Client: The target is a DUF1564 family protein from Leptospira, and the site is a mostly helical surface addressed by a 90-residue minibinder.

Target sequence: MEEKFVQYLIRKKVLRRIDLRVSSDLSLLWDFAVRKTGDPKFLYSHLLQSYRIRKVGGRLSQWEFRKFARNDSRKRICVDFRDYWESACLAYGHGTSVSGFMNALLELEKDRLSRPSALFGLDRVA

Starting binder: SEFVRRMMKGQKKVMPEFVEDLTEEMNLSESVQKSLKDIAKEITKKFKKYVKRIKKKAESSGEEEADRKLLEIMDELKDEYFEKLEKLFS

Computed backbone of the complex, before any changes:
């Protein structure tokens, strides 16, 4: 059992399973972007990096956080715990859920994520 | 500082939840569990100290600069936490 825990740490990534709600109008974009990055954890990291860049550059405008209906998508994904920790703390800071926070970032990145060529540089072999 | 206060609440919630999840998933011994909790407490204390310093500086430097500093410190503490975890099992 401890050997399995050490394997997580040696890889420098501790994967955490989460349920991420995605609004129905963004669900296809999410899936498309996941295919381009190869894995949901890479898309998740990209969205957080976008937040940092926008926050530092003063380009983070007033944004709204979505509420989720029963028919909105539920994406069961594994992400680096460091990314989950950051997203959860930031979501708390903004007064929203993790899903609300990540959907707001997905919306902000919508045009960039829709382009075929822009995300291939984010492809990291897992 | 409402953003800062809320972030600190999130930090205090997420770290204990992580320790609990690892304990259950990995079936960790009681001594390892205690060590994980102690490391999480140490990191939380450091974050609290940095938040206090940043709040004081925000009164003169502005809220945007305080938010930038918080993101930097959070990134540093993430790495420090996992370095301490690595040492625990090396």

How do they meet?

Consultant: Structures and outcomes here are all computed, not measured, with effects on binding read from models of the complex. The binder's first and third helices cover target F81, W85, C89 and Y92, while its acidic residues pair with target R16, R52, K55 and R82. Each trial mutates the incumbent, the best binder so far, and is compared with it.

Client: What does E25D do?

Consultant: Predicted binding is much stronger, so this becomes the incumbent. The loop glutamate has no steady target contact, and the shorter aspartate only grazes target K13. Elsewhere, binder F47 meets target C89 and binder E64 pairs with target K55, while binder D79 loses its salt bridge to target R82. The benefit may be indirect, since the local contact hardly explains it.

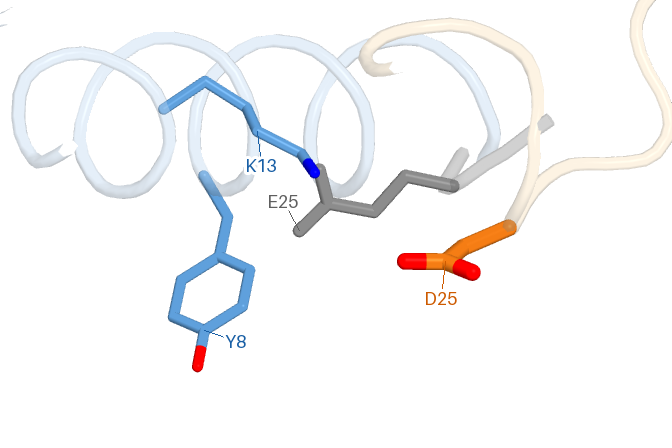
E25D near target Y8 and K13, with the old side chain gray, the new one orange and target residues blue. Each close-up shows one of several predicted models, with close polar atoms joined by dashes; a bond that most other predictions lack is treated as absent in the text.

Client: And G10M, E64N, R68I and L71N together?

Consultant: They score above the incumbent, and all are carried forward. In the first helix, glycine only brushes target C89 and Y92, whereas methionine packs against both and A88, plausibly filling empty space. E64N gives up the salt bridge to target K55, and loop position 68 has no steady contact either way. In the third helix, L71N keeps target R52 but loses Y51, which now forms a backbone hydrogen bond with binder A66. No single mutation can be credited.

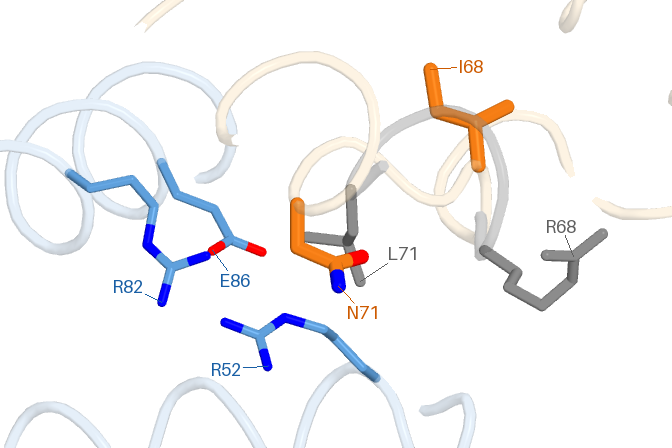
L71N and R68I with target R52, R82 and E86, the old binder overlaid on the new pose.

Client: What about D75N?

Consultant: It is predicted to be very harmful. This third-helix aspartate forms a salt bridge with target R82 in the incumbent, while asparagine merely skims target R52 and E86. The two side chains are similar in size, which points to the lost charge.

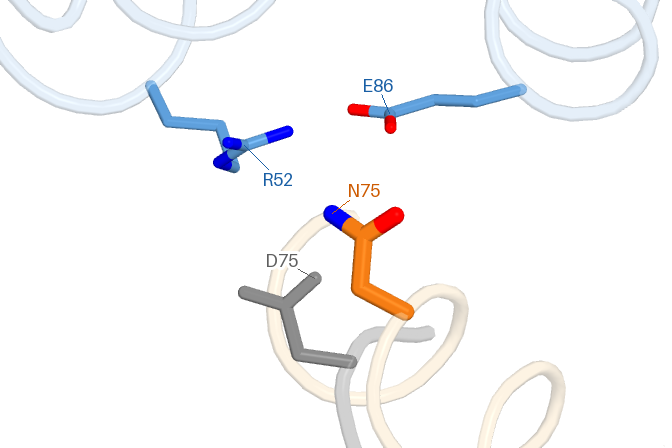
D75N with target R52 and E86, the old binder overlaid on the new pose.

Client: How does Q11N fare?

Consultant: The modelled interaction gets much weaker. Glutamine in the first helix both hydrogen-bonds to target W85 and lies against it. Asparagine, a carbon shorter, keeps the bond but loses the packing, so reach seems to matter. The salt bridge from binder D75 to target R82 also disappears.

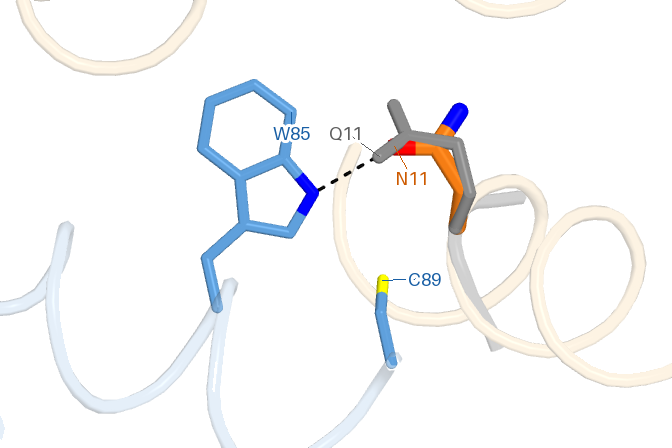
Q11N beside target W85 and C89.

Client: And F82L, in the third helix?

Consultant: It is predicted to be harmless but no real gain, so the incumbent stays. Phenylalanine rests on target I10 and F81, and leucine keeps only I10. The contact between the aromatic rings appears dispensable.

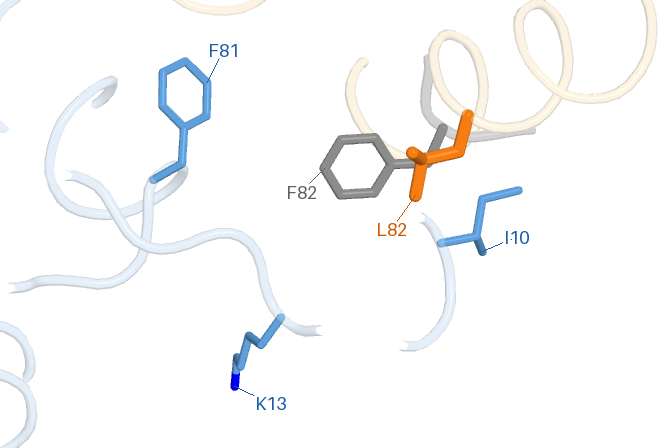
F82L among target I10, K13 and F81.

Client: What comes of L22I, D67E, D75N and F89L?

Consultant: The set scores far below the incumbent. The pose shifts: binder residue 22 moves from target V6 and L9 to Y8, and binder residue 89 from target V6 to F5 and Y8. D67E gains a salt bridge to target K55 but loses a hydrogen bond to the backbone of target G57. D75N again removes the pairing with target R82 and, being harmful alone, is a likely contributor.

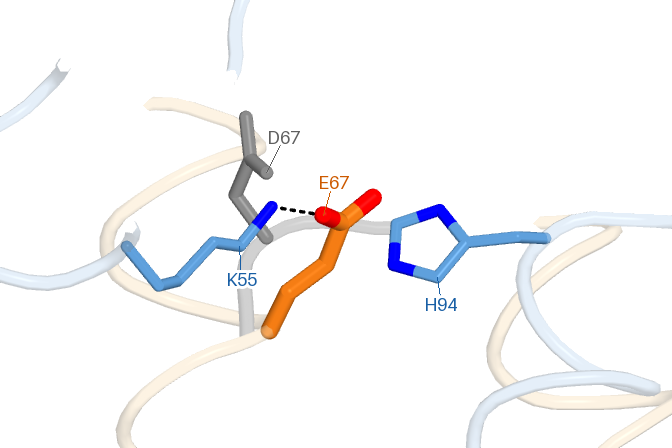
D67E with target K55 and H94, the old binder overlaid on the new pose.

Client: What about F3L, E17D, M26T and M74K?

Consultant: Predicted binding is far weaker. The variant has no reliable placement, so only the old contacts are known. Binder F3 covers target G93 and H94, binder E17 pairs with target R16, and binder M26 touches target E2 and V6. Binder M74 nestles among target R82, W85, E86 and C89, where burying a lysine's charge could be costly, though this trial doesn't isolate that.

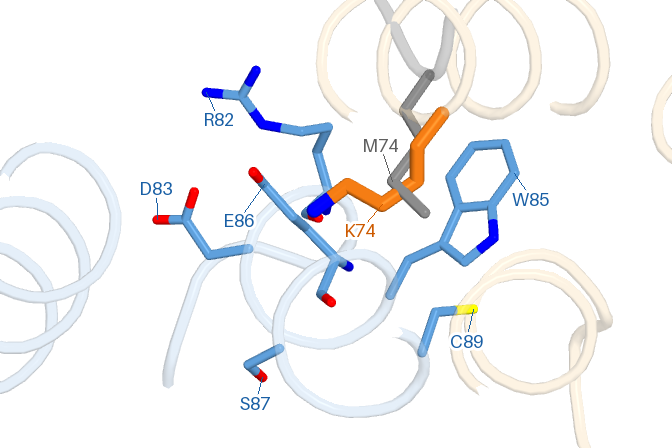
M74K overlaid on the earlier pose, with target R82, W85, E86 and C89 among its neighbours.

Client: And E65D alone?

Consultant: It scores below the incumbent. Neither version of this loop residue holds a target contact, and binder F82 gains one with target V14. The contacts don't account for the decline.

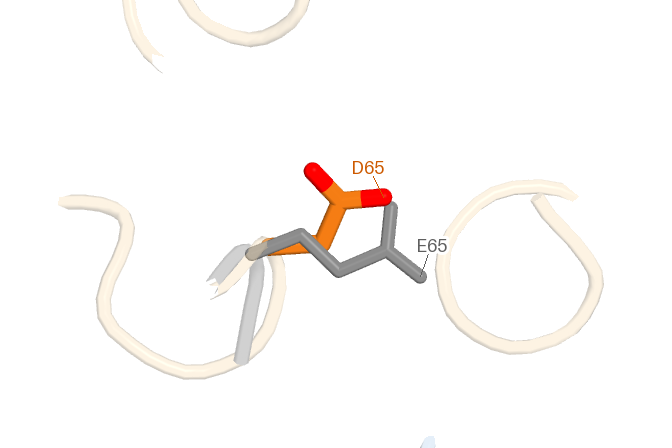
E65D, with no target residue near enough to draw.

Client: How do M7S, D25K, N64H and F82Y do?

Consultant: Together they are predicted to be very harmful, and the binder's position becomes uncertain. M7S shrinks a nonpolar side chain lying on target C89, and F82Y adds a hydroxyl where the ring meets target I10 and F81. D25K reverses a charge near target E2, and N64H alters a glancing contact with target G58. Added polarity at the nonpolar contacts may hurt, but the effects can't be separated.

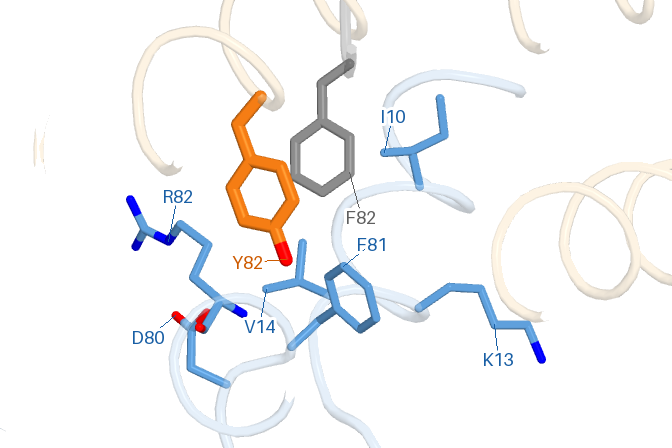
F82Y with nearby target residues including I10, V14 and F81.

Client: What does M10F give?

Consultant: The modelled interaction gets far weaker, with no dependable pose. Methionine fits against target A88, C89 and Y92. Since the binder docks with either glycine or flexible methionine here, a rigid ring may be too bulky for the space.

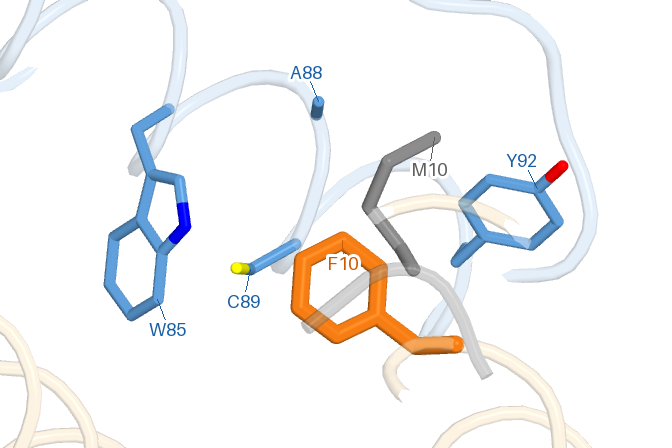
M10F beside target W85, A88, C89 and Y92.

Client: And Q11M?

Consultant: It scores far below the incumbent, and no convincing complex emerges. Methionine has roughly glutamine's reach but lacks the amide that hydrogen-bonds to target W85. Taken with Q11N, this suggests that both length and polar tip count.

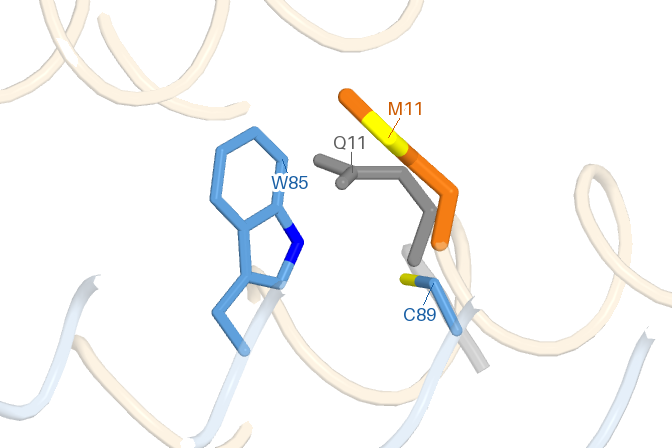
Q11M near target W85 and C89.

Client: What happens with L85I in the binder's third helix?

Consultant: Predicted binding is weaker. Both side chains touch target I10, but binder L22 loses target L9 and binder M74 loses target R82. Isoleucine branches closer to the backbone, which may nudge the surrounding packing.

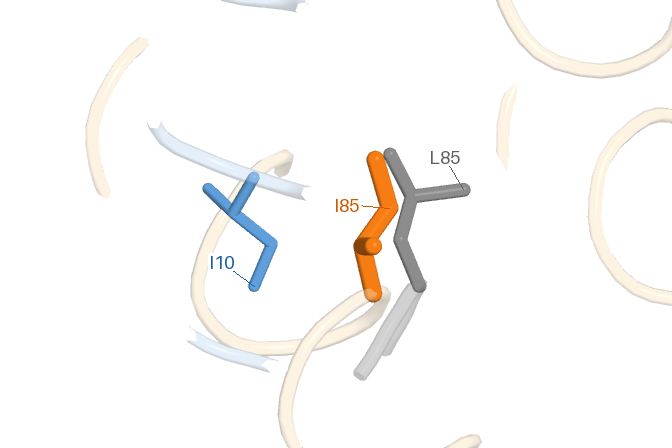
L85I against target I10.

Client: What about F3Y, D21G, F82I and F89A?

Consultant: The modelled interaction gets much weaker, and the docking is unresolved. All three phenylalanines make contacts in the incumbent: F3 with target G93 and H94, F82 with target I10 and F81, and F89 with target V6. Binder D21 only grazes target R16, but glycine could loosen its helix. Any of these might contribute.

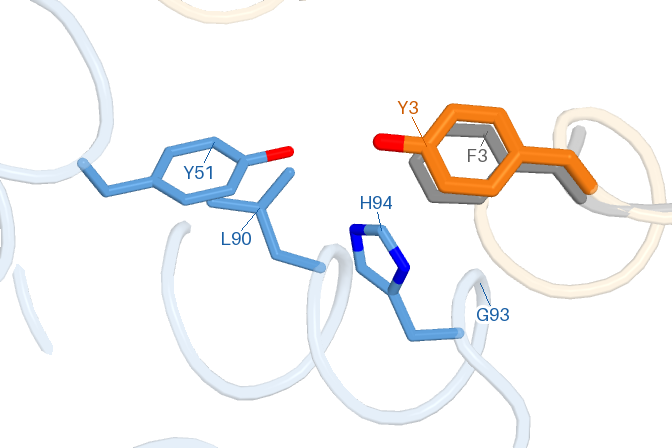
F3Y with target Y51, L90, G93 and H94.

Client: And M74V?

Consultant: That is predicted to be very harmful, leaving no trustworthy pose. Methionine stretches from the third helix to target R82, W85, E86 and C89. Short, branched valine probably cannot span that surface, and it is also less suited to a helix.

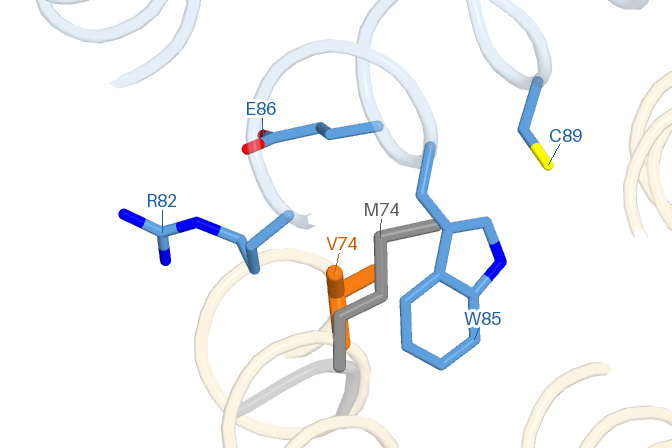
M74V overlaid on the earlier pose, with target R82, W85, E86 and C89.

Client: Suppose M74V comes with D21E, D67E and L85I?

Consultant: Predicted binding is far weaker, again without a settled placement. D21E and D67E lengthen acids near target R16 and K55 respectively, but bring no rescue. M74V and L85I each score below the incumbent alone, making them plausible causes.

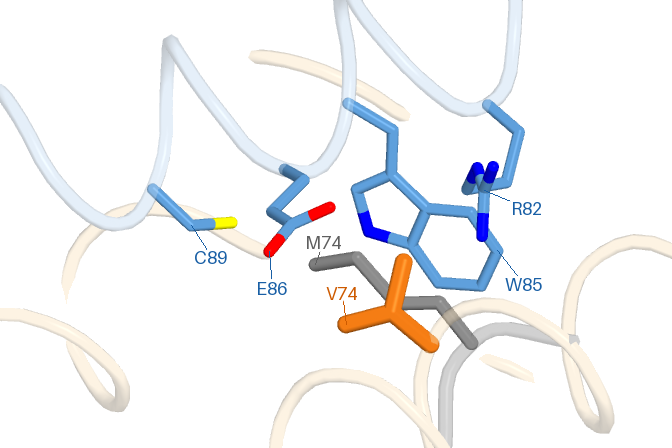
M74V from the combined variant, overlaid on the earlier pose with target R82, W85, E86 and C89.

Client: How about L70F?

Consultant: It scores about level with the incumbent, which is retained. Either residue packs from the third helix onto target L90. Binder V14, F47 and N64 gain contacts with target Y84, C89 and G58 respectively, while binder M74 loses some packing and binder D75 its salt bridge. These changes may cancel out.

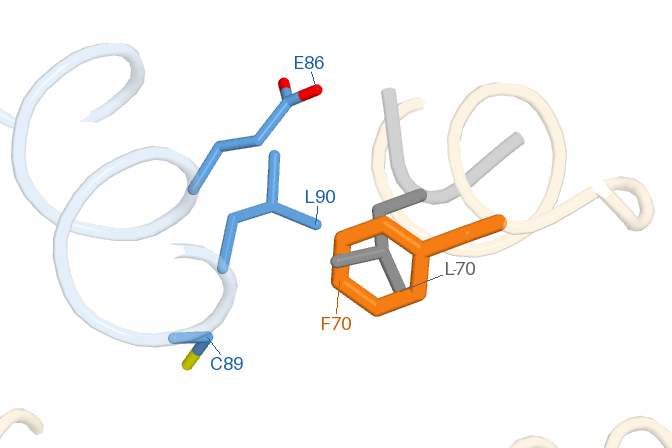
L70F near target E86, C89 and L90.

Client: And Q11R?

Consultant: The modelled interaction gets far weaker, and the binder cannot be placed with confidence. Arginine can donate hydrogen bonds, but it is longer and charged, and probably cannot reproduce glutamine's fit against target W85.

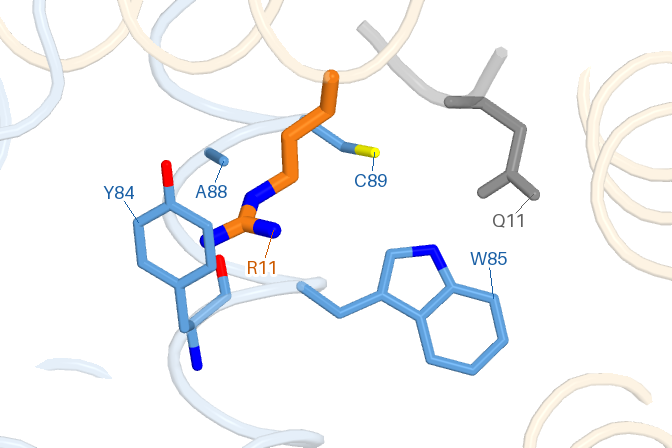
Q11R overlaid on the earlier pose, with target Y84, W85, A88 and C89.

Client: Which design is best overall?

Consultant: The one carrying E25D, G10M, E64N, R68I and L71N. It scores far above the start, and its interface is confidently predicted.

Final binder: SEFVRRMMKMQKKVMPEFVEDLTEDMNLSESVQKSLKDIAKEITKKFKKYVKRIKKKAESSGENEADIKLNEIMDELKDEYFEKLEKLFS

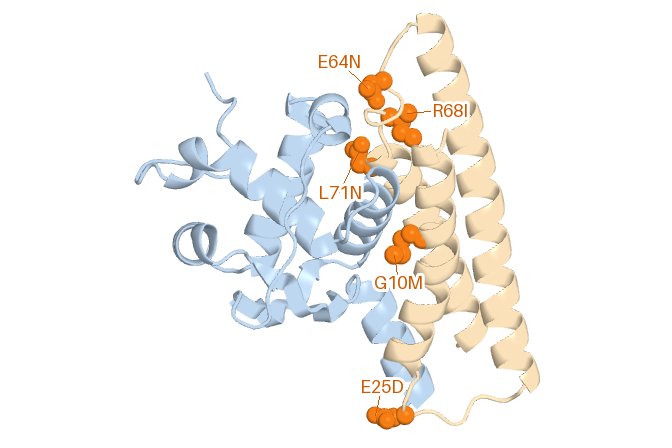
The final complex, with the target pale blue, the binder pale orange and side chains that differ from the start as orange spheres.

Client: So what does this target want from a binder?

Consultant: The predictions favor a close fit around target W85 and C89: flexible methionines at binder positions 10 and 74, and glutamine at 11 for both packing and a hydrogen bond. They also favor aspartate at binder 75, facing target R82, and at 25, for reasons the contacts leave unclear.

Around that core, nonpolar binder residues cover the target: F3 on target G93 and H94, L70 on target L90, and F82 and L85 on target I10. Binder position 70 tolerates phenylalanine and 82 tolerates leucine, while 85 prefers leucine to isoleucine.

In the binder, the predictions argue against phenylalanine at 10, valine at 74, neutralizing 75, shortening the glutamate at 65, and exchanging Q11 for a shorter, nonpolar or positively charged side chain.